Researcher: The target is a response regulator receiver protein from Sphaerobacter: MAGTRILVIDDDRSFIHHMQTALRGLGEVRVTTCGVDGLRTVEHWEPDVVMLDLLLHDVDGFTLLERLTGPDCRHRPAVLCLTDGLGAGMRHIRGTYWPVGTVVRTAPAHQLRRAVLHAASTRHRHLAAATA

The starting design is a 93-residue minibinder: SKALNEFKSIYNNLDSKESLKKLKEILIYNLIFIYFLYIIEKKIIKRIKKTKGSKDLKSYKHQLKLTKIRIKIAKKDSKKMKILLKKAIKIIN

Predicted complex (target, then binder):
Amino acid sequence: MAGTRILVIDDDRSFIHHMQTALRGLGEVRVTTCGVDGLRTVEHWEPDVVMLDLLLHDVDGFTLLERLTGPDCRHRPAVLCLTDGLGAGMRHIRGTYWPVGTVVRTAPAHQLRRAVLHAASTRHRHLAAATA
Amino acid sequence: SKALNEFKSIYNNLDSKESLKKLKEILIYNLIFIYFLYIIEKKIIKRIKKTKGSKDLKSYKHQLKLTKIRIKIAKKDSKKMKILLKKAIKIIN
């Protein structure tokens, strides 16, 4: 799991600092503060995991989620949607079957790290099954 | 919607209690998704009230329209799923 590429797409500066601190040492972490820059970063940097705030100031987060998890995204990341408390209830966001999960945005660092590692592992398993 | 289409496909090939379990799971996730959408709707409304810039405000208003549409569709889908699930329970049992 060393070398995991993690992209955070969130426009809340205080939360961005929390995420950068919580994920330190887990792998390479990049942050974008808008959906347009987030999508560009996915295309050029090819993260393993995207942590996505669905409420962004510039674009509809559900539309972005569909692009990231659809066939048009060549290097599809696992996506963790940041929530206020629906983590367990959002295991399968309606209309997607790609590894999409949720994590509570105020979760302690160890829970955020575990969620990221689980998402990366699940994506790896899905990629292996798709090529079989 | 994709969720309703998946639900109908399983319903049209209903063959076991395992199929019934899958129908229940799809309905449950759709109901949870509706609750999540209401949370998002409330957050968008709060951001609209605090937003002064015309570009961000236009984006949030667009997102609110889309969210309201998603809620309406998901609620309609849930009603149809509930009706079909009741029928499926009678068929299997």

Where do they meet?

Modeller: Binder helix 2 lays hydrophobic side chains across the target's L54, L55, F62, L86 and M90. Helix 3 follows the target's polar loop around H57 to D60, and helix 1 reaches G95. All structures and effects here are computed by comparing predicted interfaces, and none is measured. Each step is judged against the template, the best design so far.

Researcher: What does Y29→L + Q63→E do?

Modeller: It is predicted to bind much worse, and the pose changes. In binder helix 2, position 29 trades the target's H92 for M90. In helix 3, Q63 hydrogen-bonds to the target backbone at L56 and V59, whereas E63 finds no lasting partner. Glutamate cannot donate to backbone carbonyls and may be repelled by the target's nearby aspartates, though either replacement could be responsible.

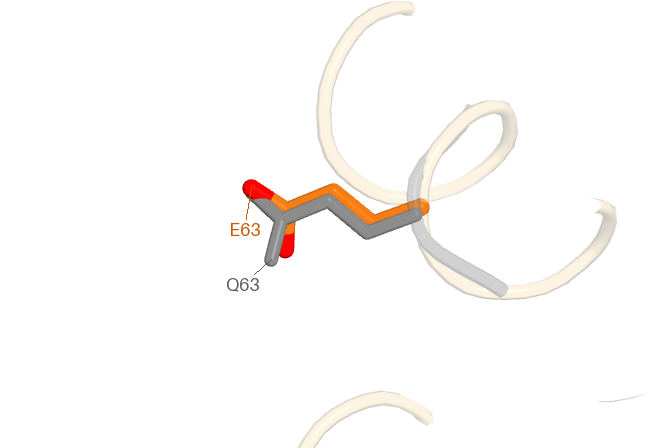
Q63→E with the old binder laid onto the new pose and no target residue close enough to draw; close-ups show old side chains gray, new ones orange and target residues blue. Throughout, dashed lines are the polar contacts of just the one model drawn; the discussion ignores those that don't recur across predictions.

Researcher: And K2→Y + I28→F?

Modeller: This pair is expected to enhance affinity, and it becomes the template. In binder helix 1, K2 rests against the target's G95, while Y2 lies along R94 and hydrogen-bonds to it. An aromatic ring plausibly suits an arginine neighbor better than another positive charge does. Position 28 in helix 2 makes no consistent target contact either way, but an indirect contribution remains possible.

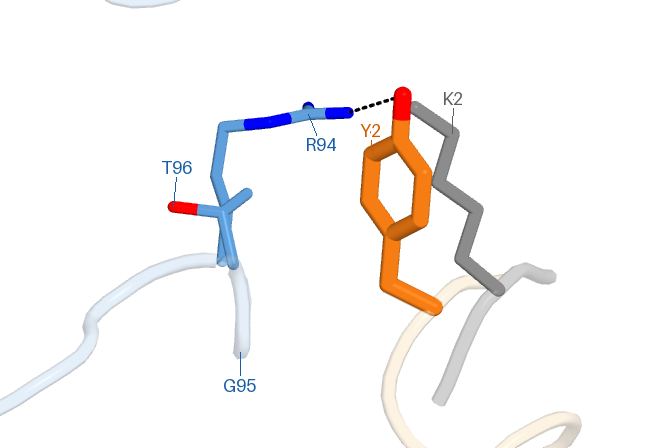
K2→Y beside the target's R94, G95 and T96.

Researcher: How does D56→G + L66→Y fare?

Modeller: The modelled interaction gets much weaker. In binder helix 3, D56 leans on the target's H57 and L66 on D60, and both new residues only graze those partners. The salt bridge from binder R47 to target D11 also goes. Glycine may loosen the helix, or tyrosine may fit poorly at 66.

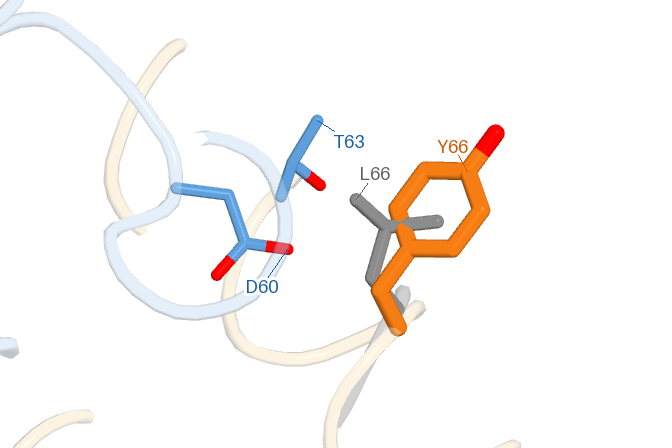
L66→Y with the target's D60 and T63.

Researcher: What about A3→G + R70→Q?

Modeller: Predicted binding is far worse, and the binder can no longer be placed reliably. A3 in helix 1 has no regular target contact. R70 in helix 3 forms a salt bridge with the target's D60, rests on F62 and hydrogen-bonds to T63. Neutral glutamine cannot supply that charge pairing, which is a likely cause, although glycine could also destabilize helix 1.

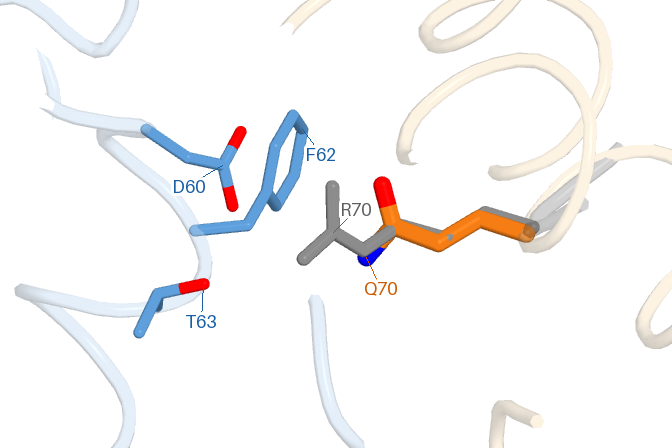
R70→Q near the target's D60, F62 and T63, with the variant laid onto the earlier pose.

Researcher: Take D56→T + Y60→S.

Modeller: That is expected to reduce affinity. Binder D56 and Y60 both meet the target's H57 from helix 3. T56 hardly reaches it, and S60 loses steady contact with the target. Binder R47 also exchanges its bridge to target D11 for a backbone hydrogen bond at L56. Small side chains probably leave the histidine too little to rest against.

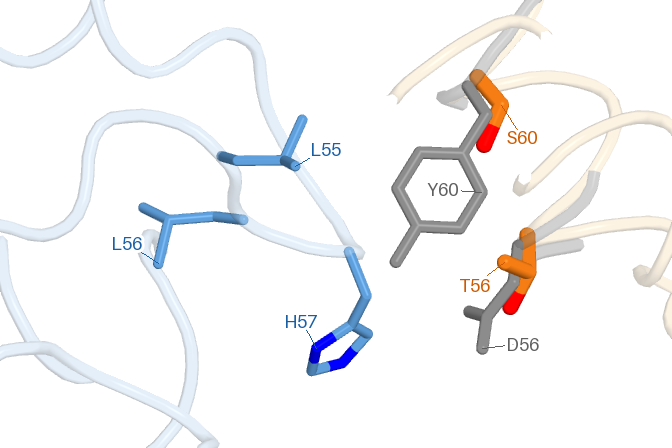
Y60→S + D56→T by the target's L55, L56 and H57.

Researcher: What happens with F36→D + I44→L?

Modeller: Predicted binding is about the same, so the template stays. In binder helix 2, F36 nestles among the target's L54, F62 and M90. D36 instead meets G85 and hydrogen-bonds to the backbone of L86 and G87, so polar bonds may make up for the lost hydrophobic contact. Further along the helix, L44 touches the target's L55 just as I44 does.

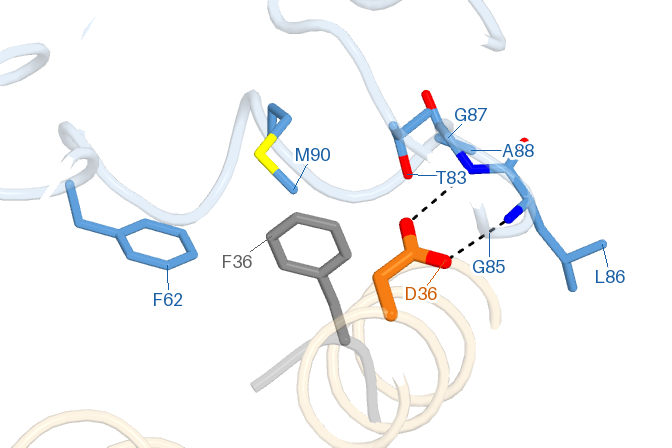
F36→D among target residues including F62, G85, L86, G87 and M90.

Researcher: And D56→Y + Q63→Y?

Modeller: The design is predicted to bind much worse. Binder Y56 still contacts the target's H57. Y63 keeps the backbone hydrogen bond to target V59 but swaps L56 for D58. Elsewhere, binder S59 loses its bond to the H57 backbone, K43 leaves L55, and R47 leaves D11. The added bulk may disturb how helix 3 seats against the loop.

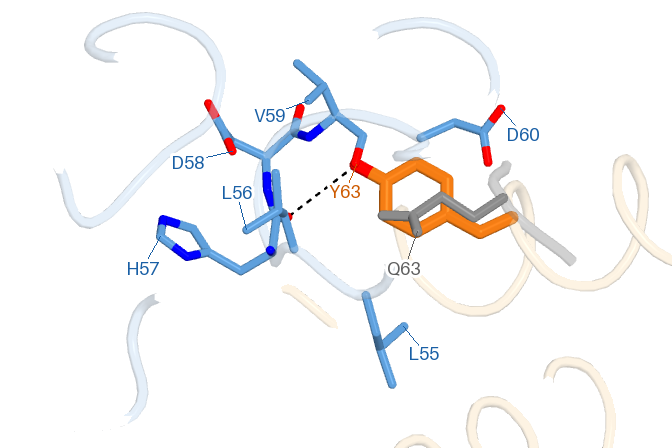
Q63→Y against the target loop from L55 to D60.

Researcher: What comes of K17→Q + I40→F?

Modeller: The modelled interaction gets stronger, and both replacements join the template. In binder helix 2, I40 only brushes the target's F62, whereas F40 reaches L54, L55 and F62. The larger ring seems to fill this hydrophobic patch, even though binder I44 loses contact with L55 and R47 loses its bridge to D11. Position 17, in the same helix, has no steady target partner before or after, so F40 is the likelier contributor.

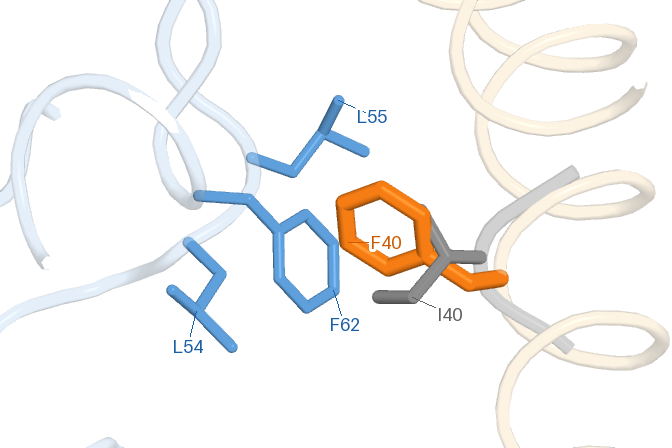
I40→F with the target's L54, L55 and F62.

Researcher: How about A3→K + Q63→Y?

Modeller: A large drop in affinity is expected, and the pose shifts. Binder K3 gives up the faint contact of A3 with the target's H92. Y63 bonds to the target backbone at V59 but not L56, while binder D56 and S59 lose their hold on H57. Both designs carrying Y63 do badly, which suggests the loop favors glutamine's slimmer amide, though neither isolates the replacement.

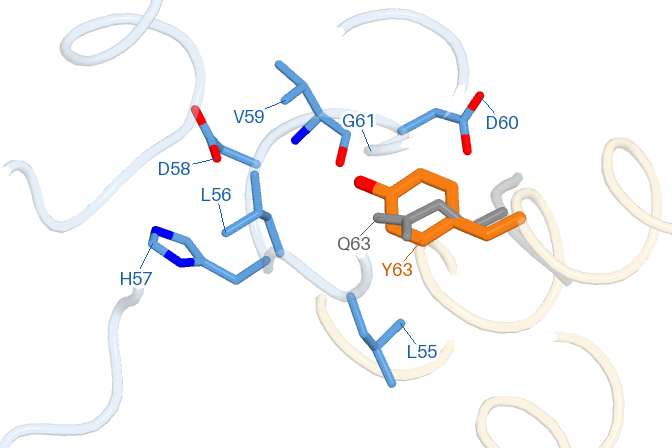
Q63→Y beside target residues L55 to G61.

Researcher: What does E6→Y + F36→E give?

Modeller: Expected affinity is essentially unchanged. Y6 gives binder helix 1 a contact with the target's T96 that E6 lacks. E36 gives up the ring's packing against target F62 and M90, and hydrogen-bonds to the backbone from G87 to M90. A target helix begins there, and the exposed NH groups at a helix start suit a carboxylate. Binder F33 also gains contact with G89 and M90, perhaps helping to compensate.

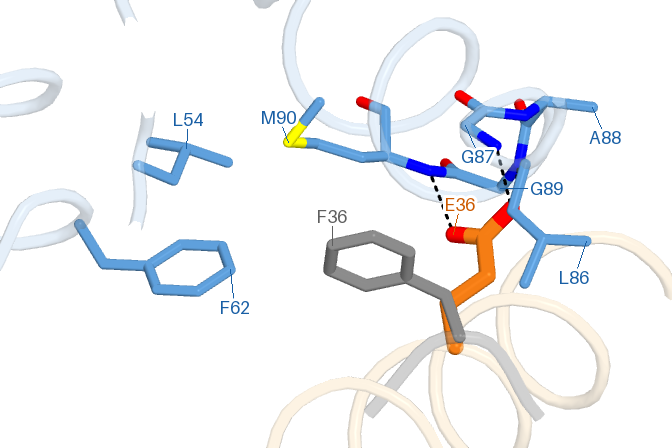
F36→E with the target's L54, F62 and L86 to M90.

Researcher: And N5→D + I39→V?

Modeller: The modelled interaction holds roughly level. Position 5 in binder helix 1 engages the target in neither form. In helix 2, the shorter V39 loses the contact I39 makes with the target's L86. That contact may matter little, or its loss may be offset as binder F33 reaches M90 and R47 regains its bridge to D11.

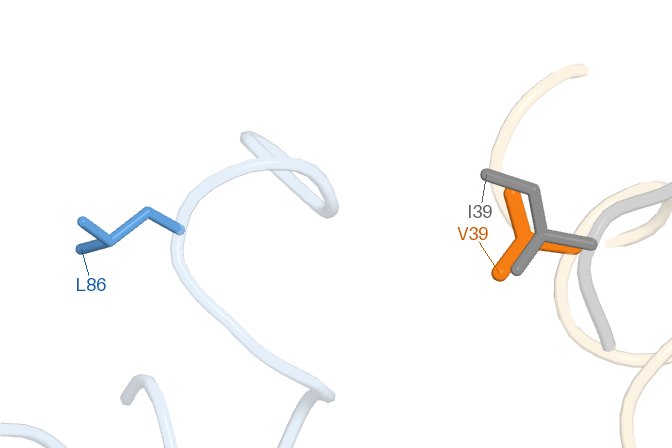
I39→V next to the target's L86.

Researcher: Consider F40→Y + R70→K.

Modeller: It is predicted to bind worse. Binder Y40 keeps the target's L54, L55 and F62 and adds a hydrogen bond to the L54 backbone. K70 retains both the salt bridge to target D60 and the contact with F62, so the contacts don't explain the decline. Burying a hydroxyl could be costly, or lysine could pair less well than arginine.

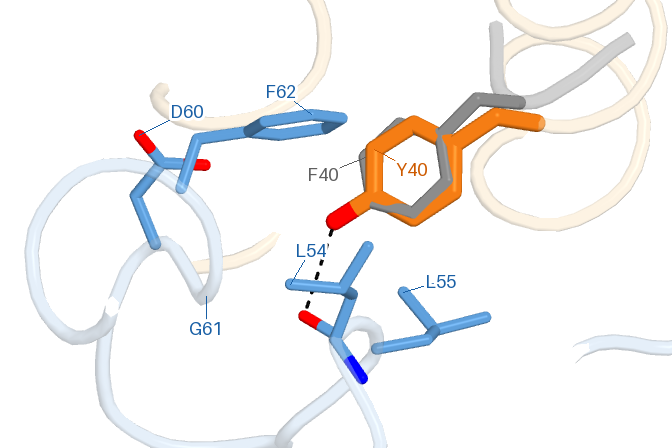
F40→Y among the target's L54, L55, D60, G61 and F62.

Researcher: What about F36→L + R47→K?

Modeller: The modelled interaction gets weaker. Binder L36 loses the target's F62 and M90 and scarcely touches L86, while K47, further along helix 2, rests on L55 as R47 does. Leucine offers neither the ring's reach nor a carboxylate's backbone bonds, which could explain the result, although K47 may share the blame.

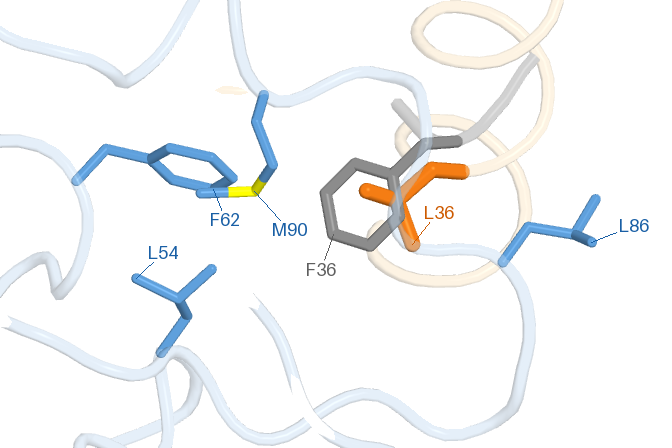
F36→L with the target's L54, F62, L86 and M90.

Researcher: And F36→E + D56→S?

Modeller: No appreciable change in affinity is predicted. Binder E36 again replaces hydrophobic packing with hydrogen bonds to the target backbone from G87 to M90. S56 only skims the target's H57, while binder Y60 gains contact with L56. Close contact from position 56 therefore looks dispensable here, hinting that the earlier declines involving it owe something to the accompanying replacements.

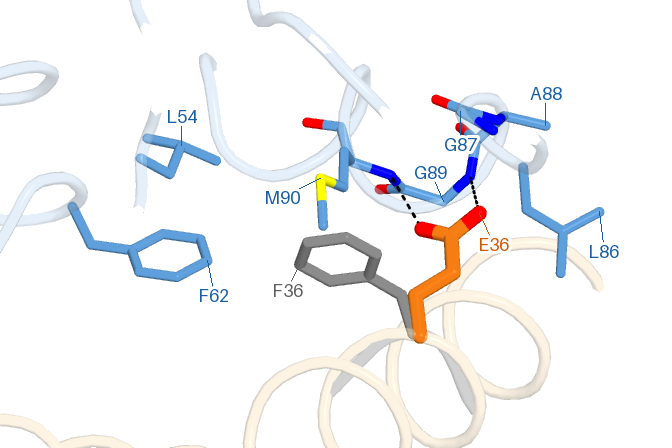
F36→E beside the target's L54, F62 and the stretch from L86 to M90.

Researcher: How does Y2→M + I44→R turn out?

Modeller: It is expected to reduce affinity sharply, and no dependable pose emerges. In the template, binder Y2 lies against the target's R94 and G95, and I44 just brushes L55. Methionine removes the ring from the first site, and arginine brings charge near the hydrophobic second one and the binder's own K43 and R47. Either could be disruptive.

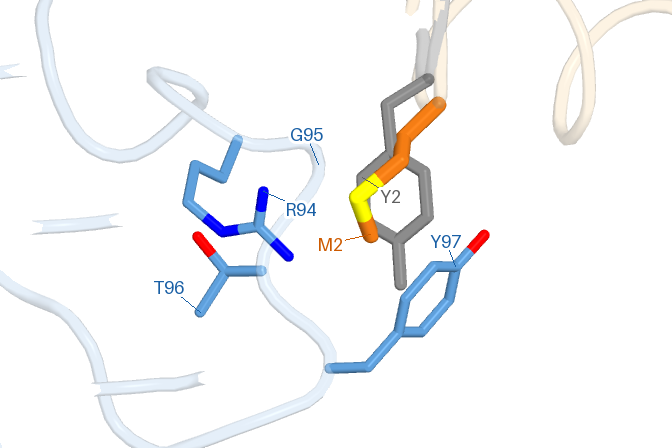
Y2→M near the target's R94, G95, T96 and Y97, with the variant laid onto the earlier pose.

Researcher: What does F36→E + I39→V do?

Modeller: The design is predicted to bind about as well as the template. Binder E36 once more leaves the F62 and M90 side chains for the target backbone from G87 to M90, and this time V39 keeps contact with L86. The same exchange recurs with different accompanying replacements, supporting glutamate as a comparable alternative to phenylalanine.

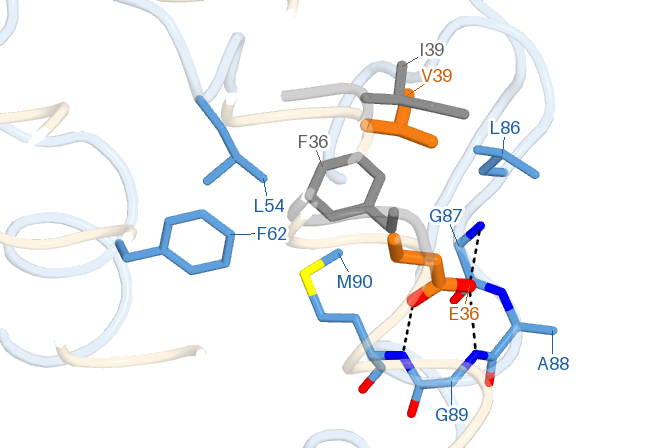
F36→E + I39→V with the target's L54, F62 and L86 to M90.

Researcher: Which design is best overall?

Modeller: The one carrying K2→Y + K17→Q + I28→F + I40→F, which has a confidently modelled interface and is predicted to bind better than the start: SYALNEFKSIYNNLDSQESLKKLKEILFYNLIFIYFLYIFEKKIIKRIKKTKGSKDLKSYKHQLKLTKIRIKIAKKDSKKMKILLKKAIKIIN

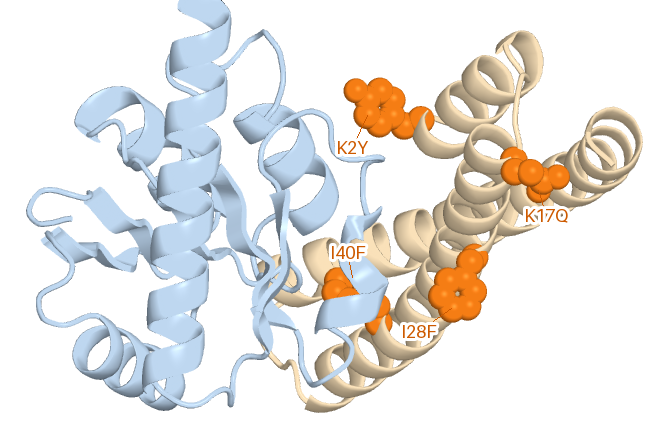
The whole final complex, with the target pale blue, the binder pale orange and side chains that differ from the start as orange spheres.

Researcher: So what does this target want from a binder?

Modeller: The replacements come in pairs, so individual preferences are inferred. The predictions favor an aromatic face on binder helix 2, with F40 covering the target's L54, L55 and F62, flanked by F33 and F36. Position 36 also accepts an acidic side chain that bonds to the target backbone around G87. On helix 1, they favor tyrosine at 2 beside the target's R94. On helix 3, they favor Y60 against the target's H57, Q63 bonding to the loop backbone, and R70 pairing with D60. Valine at 39 and leucine at 44 appear tolerated.

The predictions argue against glutamate or tyrosine at binder position 63, serine at 60, leucine at 36, losing the charge at 70, and glycine in these helices. Methionine at 2, arginine at 44, tyrosine at 40 or 66, and lysine at 70 also warrant caution, since each appears only in a design expected to bind worse.